Side-chain changes in an antibody Fv against a Frankiaceae transcriptional regulatory protein

The target is a transcriptional regulatory protein from Frankiaceae: MAAHAGFAERTFAGPTVDVDRVAWQVLVDGRPVDLTYLEFEVLDYLVRHPGRVHSREELLREVWRQDPGELGASAPRTVDVMITRLRRKLGLQHRDRIETVRRVGYRYRPAAGDPRRSHRPSTL

The starting VH and VL, numbered sequentially along each chain: VH: QITLKESGPTLVKPTQTLTLTCTFSGFTLTMMLVFVSWIRQPPGKALEWLALILGNDMKHNNPSLKSRLTVTKDTSKNQVVLTMTNMDPVDTATYYCARLALGNGFLYWGQGTLVTVSS VL: DIQMTQSPSSLSTSVGDRVTITCRASQGIDTSLAWYQQKPGKAPKLLIYEADILLSGVASRFSGSGSGTDFTFTISSLQPEDVATYFCQQVYDFSLTFGQGTKLEIK

Folding the sequences together gives this model.
């Protein structure tokens, strides 16, 4: 019988996106990234709810703290612009951590070495 | 319904300290990402941002005035207080409190209060 | 601080005319720009955010455009109730700088 896969394999410290709300700082692979205030708050919200799909309307309500009805019909585009800016600032190695779920919204996929990834329940 | 209203003295002598209170309703300043800000406008001139305070007590002051400005909140009273030291006639302006929507600007404003600084 | 240079400082034109106001930032601000209307004795009213998105209830004759450093505010057909002072504001960083304003009048 083949041996069971053991626990000898070590987790590696991989590329990271680390959001520090106390310092108001984001580190990408240990280096500070210059985010605007709103960019920081959007990223922090996504990282704190990894794997969950957030609608544009949810993000407007929970991050922008505005009733989407007051913001006008084009308000969801503001979310798309912000995600584009965030992806650009995360760089090529990390931009795909913010995933588009077509016709639904956005979600954050944590890095393989990110401790929060190991605690994710199945969703849906 | 979100509302804000400024209150305080309308006449102040040079060198005195101005204290203005913003009383608001329709929201609480305990939530993350909710900002109350002070903005002033001298008669016939541009708007000038002064200071803001968040629900988590983070504060930002206009750097050109930073040593003169103090902003505080009383969450139980739904109030934000601006203190501005060493008033001068050039500080004569209408003072507004307003709620900042992140990335969207100031959607909700108080009616403003004119503060005149003269001898 | 990010400087916001607005032009013209005043404008007098006729009902039905197209009005164009420009705002220039001293550095790139992406689309983080708001436009306000202010009538005498009143607080400013937000019309446009993110450079080109109208708030709910704002008339469709108002529009905005631009990105980076150069922004434009347009009234396609001036109405009498549009007599006001108009301000741009950058909301890119905490300096939150306003433009100097454009006073709009009807001839």
């Amino acid at each position: 019988m083949a041996a069971h896969a053991g626990f000898a394999e070590r987790t590696f410290a991989g590329p990271t996106v680390d959001v520090d709300r106390v310092a108001w700082q984001v580190l990408v692979d240990g280096r500070p990234v210059d985010l605007t205030y709103l960019e920081f708050e959007v990223l922090d919200y996504l990282v704190r709810h990894p794997g969950r799909v957030h609608s544009r309307e949810e993000l407007l309500r929970e991050v922008w703290r505005q009733d989407p009805g007051e913001l006008g019909a084009s308000a969801p585009r503001t979310v798309d612009v912000m995600i584009t800016r965030l992806r650009r600032k995360l760089g090529l190695q990390h931009r795909d951590r913010i995933e588009t779920v077509r016709r639904v919204g956005y979600r954050y996929r944590p890095a393989a070495g990110d401790p929060r990834r190991s605690h994710r329940p199945s969703t849906l | 319904q979100i509302t804000l209203k400024e209150s305080g003295p309308t006449l102040v002598k040079p060198t005195q300290t101005l204290t203005l209170t913003c009383t608001f309703s329709g929201f609480t300043l305990t939530m993350m990402l909710v900002f109350v800000s002070w903005i002033r406008q001298p008669p016939g001139k541009a708007l000038e941002w002064l200071a803001l305070i968040l629900g988590n007590d983070m504060k930002h002051n206009n750097p050109s005035l930073k040593s003169r400005l103090t902003v505080t909140k009383d969450t139980s009273k739904n109030q934000v207080v601006l203190t501005m030291t060493n008033m001068d006639p050039v500080d004569t302006a209408t003072y507004y409190c307003a709620r900042l929507a992140l990335g969207n600007g100031f959607l909700y404003w108080g009616q403003g209060t004119l503060v005149t600084v003269s001898s | 601080d990010i400087q916001m240079t607005q032009s013209p400082s005043s404008l007098s034109t006729s009902v039905g005319d197209r009005v164009t106001i420009t705002c220039r930032a001293s550095q790139g601000i992406d689309t983080s720009l708001a436009w306000y209307q202010q009538k005498p004795g009143k607080a400013p009213k937000l019309l446009i955010y993110e450079a080109d998105i109208l708030l709910s209830g704002v008339a469709s004759r108002f529009s905005g455009s631009g990105s980076g450093t150069d922004f434009t505010f347009t009234i396609s057909s001036l109405q009498p109730e549009d007599v006001a002072t108009y301000f741009c504001q950058q909301v890119y960083d905490f300096s939150l700088t306003f433009g100097q304003g454009t006073k709009l009048e009807i001839k």

All structures and binding effects here are computed predictions, and none is measured.

Trial 1. VL Ile53, in CDR-L2, rests against the target's helical residues Ser74 and Thr78. Would changing isoleucine 53 to glutamine be expected to mature affinity?

Result: No, it erodes predicted affinity, and the starting sequence remains the working design. The variant cannot be placed reliably, so its contacts are unknown. A polar amide may suit this spot less well than a hydrophobic branch.

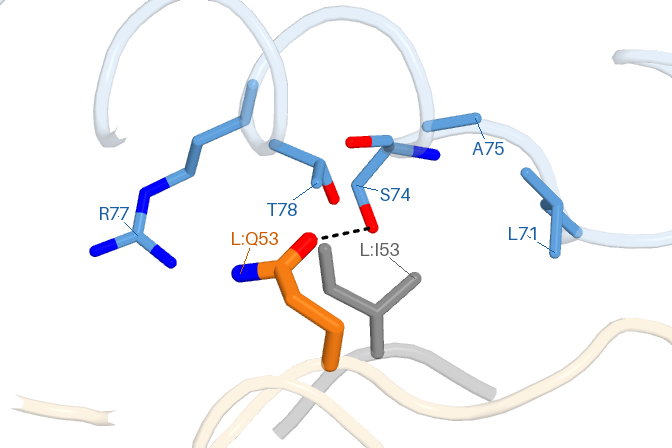
VL isoleucine 53 to glutamine, with the old side chain gray, the new one orange, and target Leu71, Ser74, Ala75, Arg77 and Thr78 blue. Throughout, dashed lines are the polar contacts of just the one model drawn; the description keeps to bonds found in a majority of the models.

Trial 2. VL Thr31, in CDR-L1, hydrogen-bonds to target Arg85. Should threonine 31 to aspartate go into the affinity-maturation round?

Result: No; it is predicted to undermine binding, so Thr31 stays. An acid could in principle pair with the arginine, but the modelled arrangement is too uncertain to show what the aspartate does.

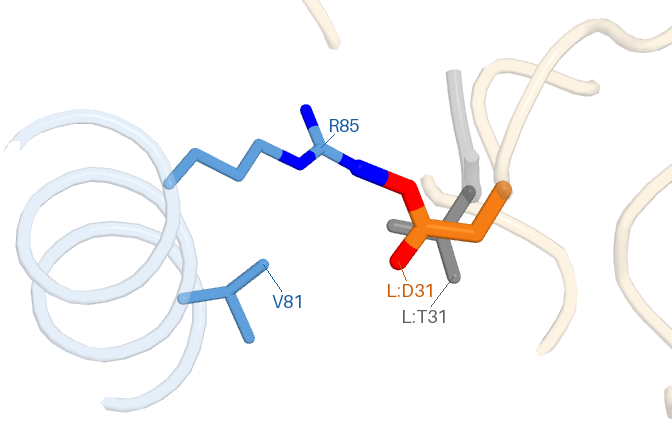
VL threonine 31 to aspartate, with target Val81 and Arg85.

Trial 3. VH Asn56, in CDR-H2, only grazes target Trp24. What verdict describes the predicted binding consequence of asparagine 56 to histidine?

Result: Decline. Asn56 is retained. No dependable pose emerges, leaving no contacts to explain why so peripheral a position matters.

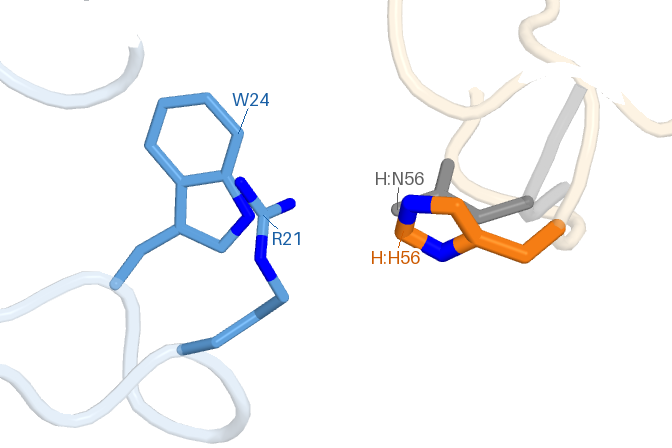
VH asparagine 56 to histidine, with target Arg21 and Trp24.

Trial 4. VH Met32, in CDR-H1, lies against target Arg21. Does predicted binding drop on changing methionine 32 to arginine?

Result: No, it climbs, and Arg32 enters the working design. The arginine still lies against target Arg21, adds packing and a salt bridge with Glu41, and makes a backbone hydrogen bond with Tyr37. Elsewhere, VH Leu102 loses contact with target Leu38. The salt bridge probably outweighs the cost of bringing two positive charges together.

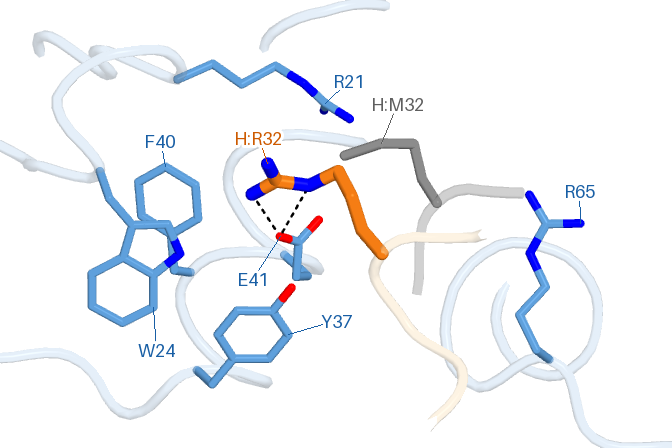
VH methionine 32 to arginine, with target residues including Arg21, Tyr37 and Glu41.

Trial 5. VL Ser32, in CDR-L1, has only marginal contact with target Arg85 in the working design. Would serine 32 to arginine count as an affinity-maturing change?

Result: No, predicted affinity stays flat, and Ser32 remains. The new arginine sits near the like charge of target Arg85, while VH Leu102 regains target Leu38 and VL Glu50 meets target Thr78. These gains may offset the repulsion.

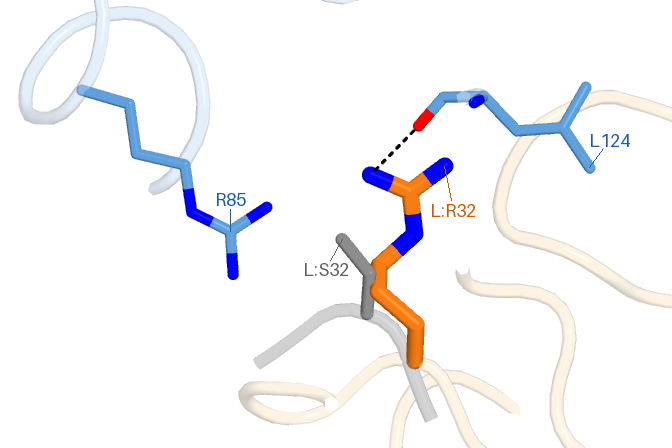
VL serine 32 to arginine, with target Arg85 and Leu124.

Trial 6. VL Tyr49, a framework residue, touches target Leu71 and Thr78 and hydrogen-bonds to the Leu71 backbone. Does tyrosine 49 to phenylalanine belong in the affinity-maturation round?

Result: Optional; predicted binding seems unaffected, and Tyr49 stays. Without the hydroxyl the hydrogen bond disappears, but the ring sits against target Leu71 and Ala75. This suggests that the ring matters more than the hydroxyl.

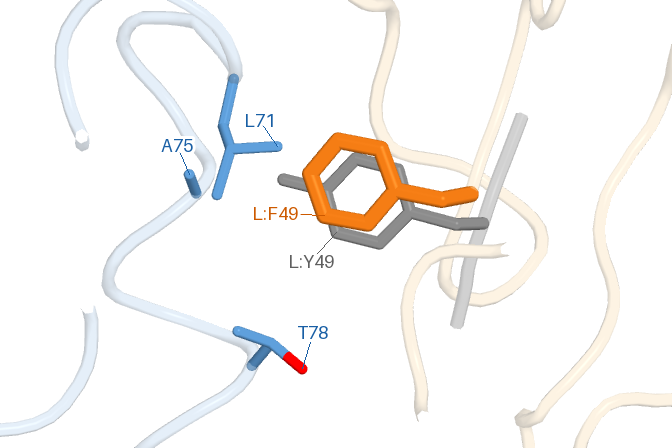
VL tyrosine 49 to phenylalanine, with target Leu71, Ala75 and Thr78.

Trial 7. VH Met31, in CDR-H1, leans on Arg65 in a target loop. What does methionine 31 to histidine mean for predicted binding?

Result: Improvement. His31 is carried forward. It keeps the contact with target Arg65, which VH Leu33 now also touches, and VH Leu102 recovers target Leu38. A flat ring may settle against the arginine better than flexible methionine does, although its own contacts do not explain the gain.

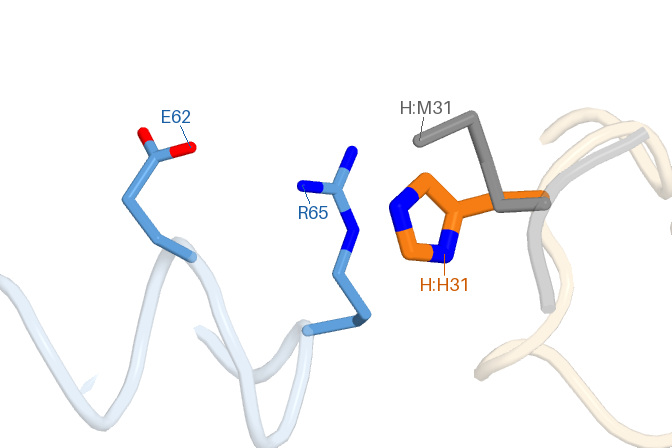
VH methionine 31 to histidine, with target Glu62 and Arg65.

Trial 8. VH Leu54, in CDR-H2, packs against target Tyr37. Does binding drop with leucine 54 to isoleucine?

Result: No, it is predicted to hold steady, and Leu54 is kept. Isoleucine, branched closer to the backbone, scarcely reaches target Tyr37. Other binder residues surround that ring, which may make this contact dispensable.

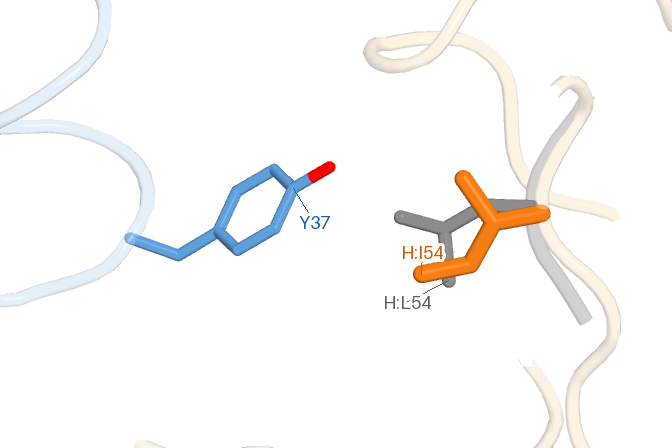
VH leucine 54 to isoleucine, with target Tyr37.

Trial 9. VH Ala101, in CDR-H3, touches target Gln66. Would alanine 101 to isoleucine be considered an affinity-maturing change?

Result: Yes, it is predicted to mature affinity, and Ile101 joins the working design. It reaches target Trp64 while keeping Gln66. VH Tyr108 switches its hydrogen bond from target Glu70 to Gln66, and VH Arg32 loses its backbone bond with target Tyr37 and its packing against Glu41. Covering the tryptophan with a larger hydrophobic group is the likely benefit.

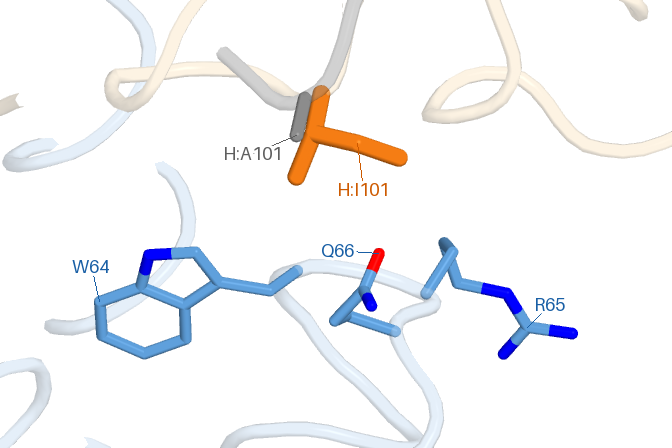
VH alanine 101 to isoleucine, with target Trp64, Arg65 and Gln66.

Trial 10. VH Leu102, in CDR-H3, sits against Tyr37 and Leu38 on a target helix. Should leucine 102 to tryptophan go into the affinity-maturation round?

Result: Optional; computed binding is about the same, so Leu102 stays. Tryptophan touches the same target residues. VH Arg32 recovers the contacts it just lost, while VH Tyr108 gives up its bond to target Gln66. The extra bulk apparently fits but finds no new partner.

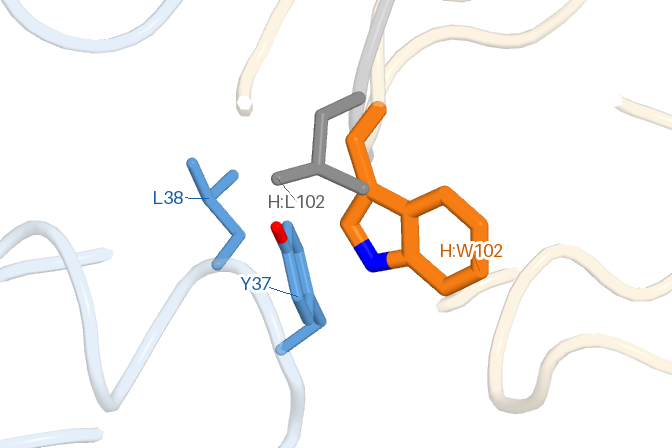
VH leucine 102 to tryptophan, with target Tyr37 and Leu38.

Trial 11. In the present working design, VL Thr31 only brushes target Arg85. Which verdict sums up the predicted binding effect of threonine 31 to aspartate in this setting?

Result: Decline. Thr31 is again retained. The aspartate makes no lasting contact with the target, and VL Ser56 loses touch with target Leu71. VL Asp30 and Glu50 already pair with target Arg85, so another acid may merely crowd negative charge together, which would also fit trial 2.

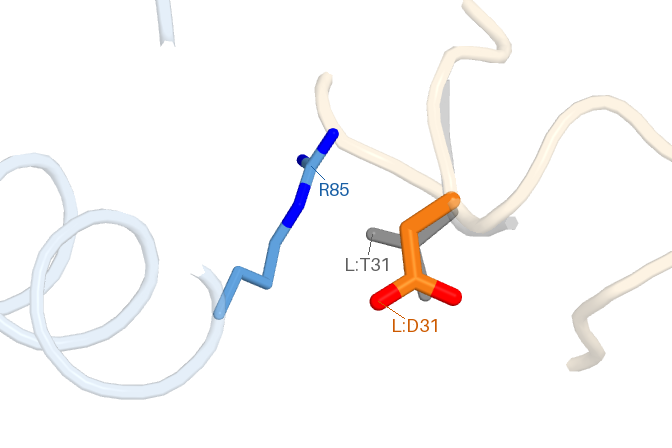
VL threonine 31 to aspartate, with target Arg85.

Trial 12. VH Asn104, in CDR-H3, makes only faint contact with target Trp64, Leu71 and Thr78. Does binding fall on changing asparagine 104 to isoleucine?

Result: No, predicted binding rises, and Ile104 is adopted. It packs against all three target residues, and VH Leu102 gains a backbone hydrogen bond with target Trp64. In exchange, VL Tyr49 and Ser56 stop packing against target Leu71, and VH Ile101 against target Gln66. This largely nonpolar patch probably suits a hydrocarbon better than an amide, which is costly to remove from water.

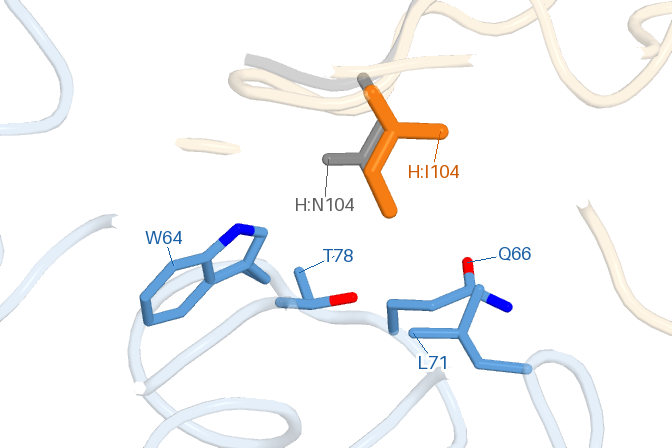
VH asparagine 104 to isoleucine, with target Trp64, Gln66, Leu71 and Thr78.

Trial 13. VH Leu102 now combines its packing against target Tyr37 and Leu38 with the backbone bond to Trp64. Would leucine 102 to isoleucine mature affinity?

Result: No, modelled affinity stays level, and Leu102 remains. Isoleucine preserves the packing but loses the bond, while VH Ile101 shifts from target Trp64 to Gln66. Together with trial 10, this suggests that several hydrophobic shapes can cover target Tyr37 and Leu38.

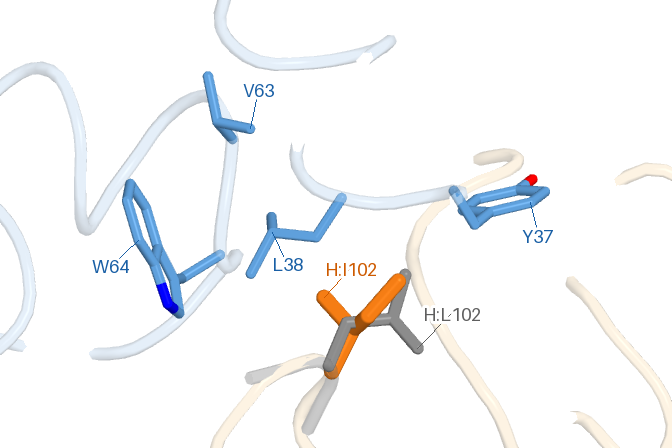
VH leucine 102 to isoleucine, with target Tyr37, Leu38, Val63 and Trp64.

Trial 14. VH Arg32 lies against the like-charged target Arg21, forms a salt bridge with Glu41 and has a backbone hydrogen bond with Tyr37. Should arginine 32 to serine enter the affinity-maturation round?

Result: No; it is expected to weaken binding, so Arg32 stays. Serine keeps only the backbone bond. That bond therefore seems insufficient, and the arginine's value probably lies in reaching target Glu41 and packing against Arg21.

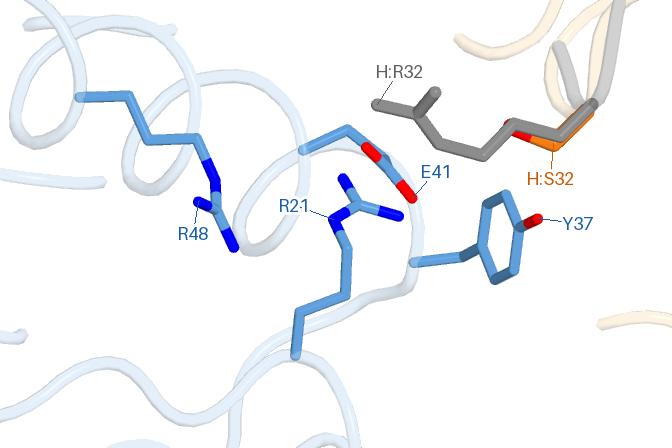
VH arginine 32 to serine, with target Arg21, Tyr37, Glu41 and Arg48.

Trial 15. VH Ile101 rests on target Trp64. What is the predicted binding consequence of isoleucine 101 to valine?

Result: None. Ile101 is kept. Valine touches both Trp64 and Gln66 on the target, so the smaller branched side chain appears to offer the reach that alanine lacks.

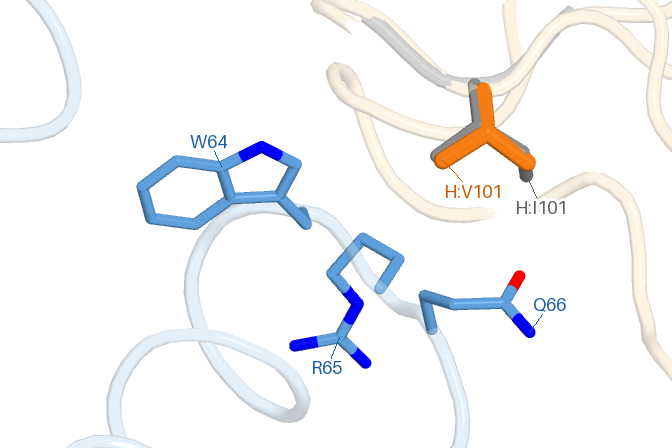
VH isoleucine 101 to valine, with target Trp64, Arg65 and Gln66.

Trial 16. VL Leu54, in CDR-L2, makes a backbone hydrogen bond with target Ser74. Does binding drop with leucine 54 to phenylalanine?

Result: No, predicted binding holds steady, and Leu54 stays. Phenylalanine only skims target Leu71 and Ser74, and both the Ser74 bond and the bond from VH Leu102 to target Trp64 are lost. Neighbors may compensate: VL Ile53 meets target Ser74, while VL Leu55 packs against target Leu71 and VL Ser56 bonds to its backbone.

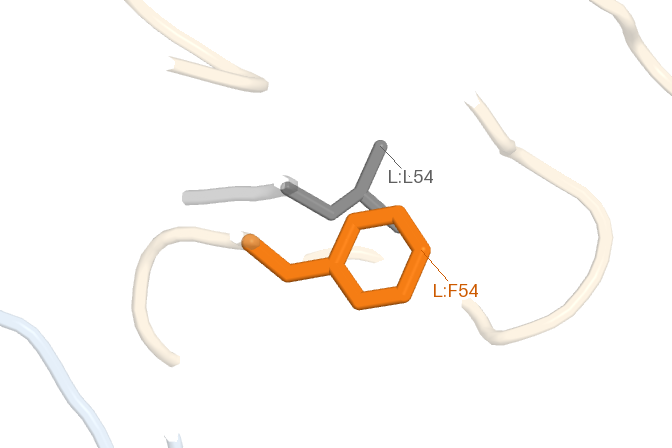
VL leucine 54 to phenylalanine, with no target residue near enough to be drawn.

The best design overall carries four VH changes: methionine 31 to histidine, methionine 32 to arginine, alanine 101 to isoleucine and asparagine 104 to isoleucine. It is predicted to bind far better than the start, and its interface is modelled with confidence.

Its sequences are: VH: QITLKESGPTLVKPTQTLTLTCTFSGFTLTHRLVFVSWIRQPPGKALEWLALILGNDMKHNNPSLKSRLTVTKDTSKNQVVLTMTNMDPVDTATYYCARLILGIGFLYWGQGTLVTVSS VL: DIQMTQSPSSLSTSVGDRVTITCRASQGIDTSLAWYQQKPGKAPKLLIYEADILLSGVASRFSGSGSGTDFTFTISSLQPEDVATYFCQQVYDFSLTFGQGTKLEIK

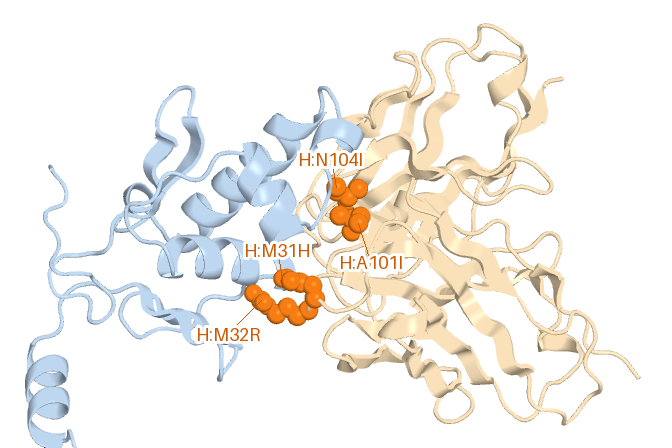
The whole final complex, with the target pale blue, the binder pale orange and the side chains that differ from the start as orange spheres.

Against this target, the predictions favor hydrophobic side chains in CDR-H3: isoleucine or valine at VH 101 beside target Trp64, and isoleucine at VH 104 against target Trp64, Leu71 and Thr78. At VH 102, leucine, isoleucine and tryptophan cover target Tyr37 and Leu38 about equally well. In CDR-H1 they favor histidine at VH 31 against target Arg65 and arginine at VH 32 to reach target Glu41. VH Leu33, VH Phe35 and VL Phe94 also surround target Tyr37, though no trial varies them.

VL supplies acids, likewise unvaried, for the target's basic helical surface: Asp30 pairs with target Arg85, Arg88 and Lys89, Glu50 with target Arg85, and Asp52 with target Arg77. The predictions favor keeping neutral threonine at VL 31 and hydrophobic isoleucine at VL 53. They count against aspartate at VL 31, glutamine at VL 53, histidine at VH 56 and serine at VH 32, and they give no reward for extra bulk at VH 102, VL 32 or VL 54.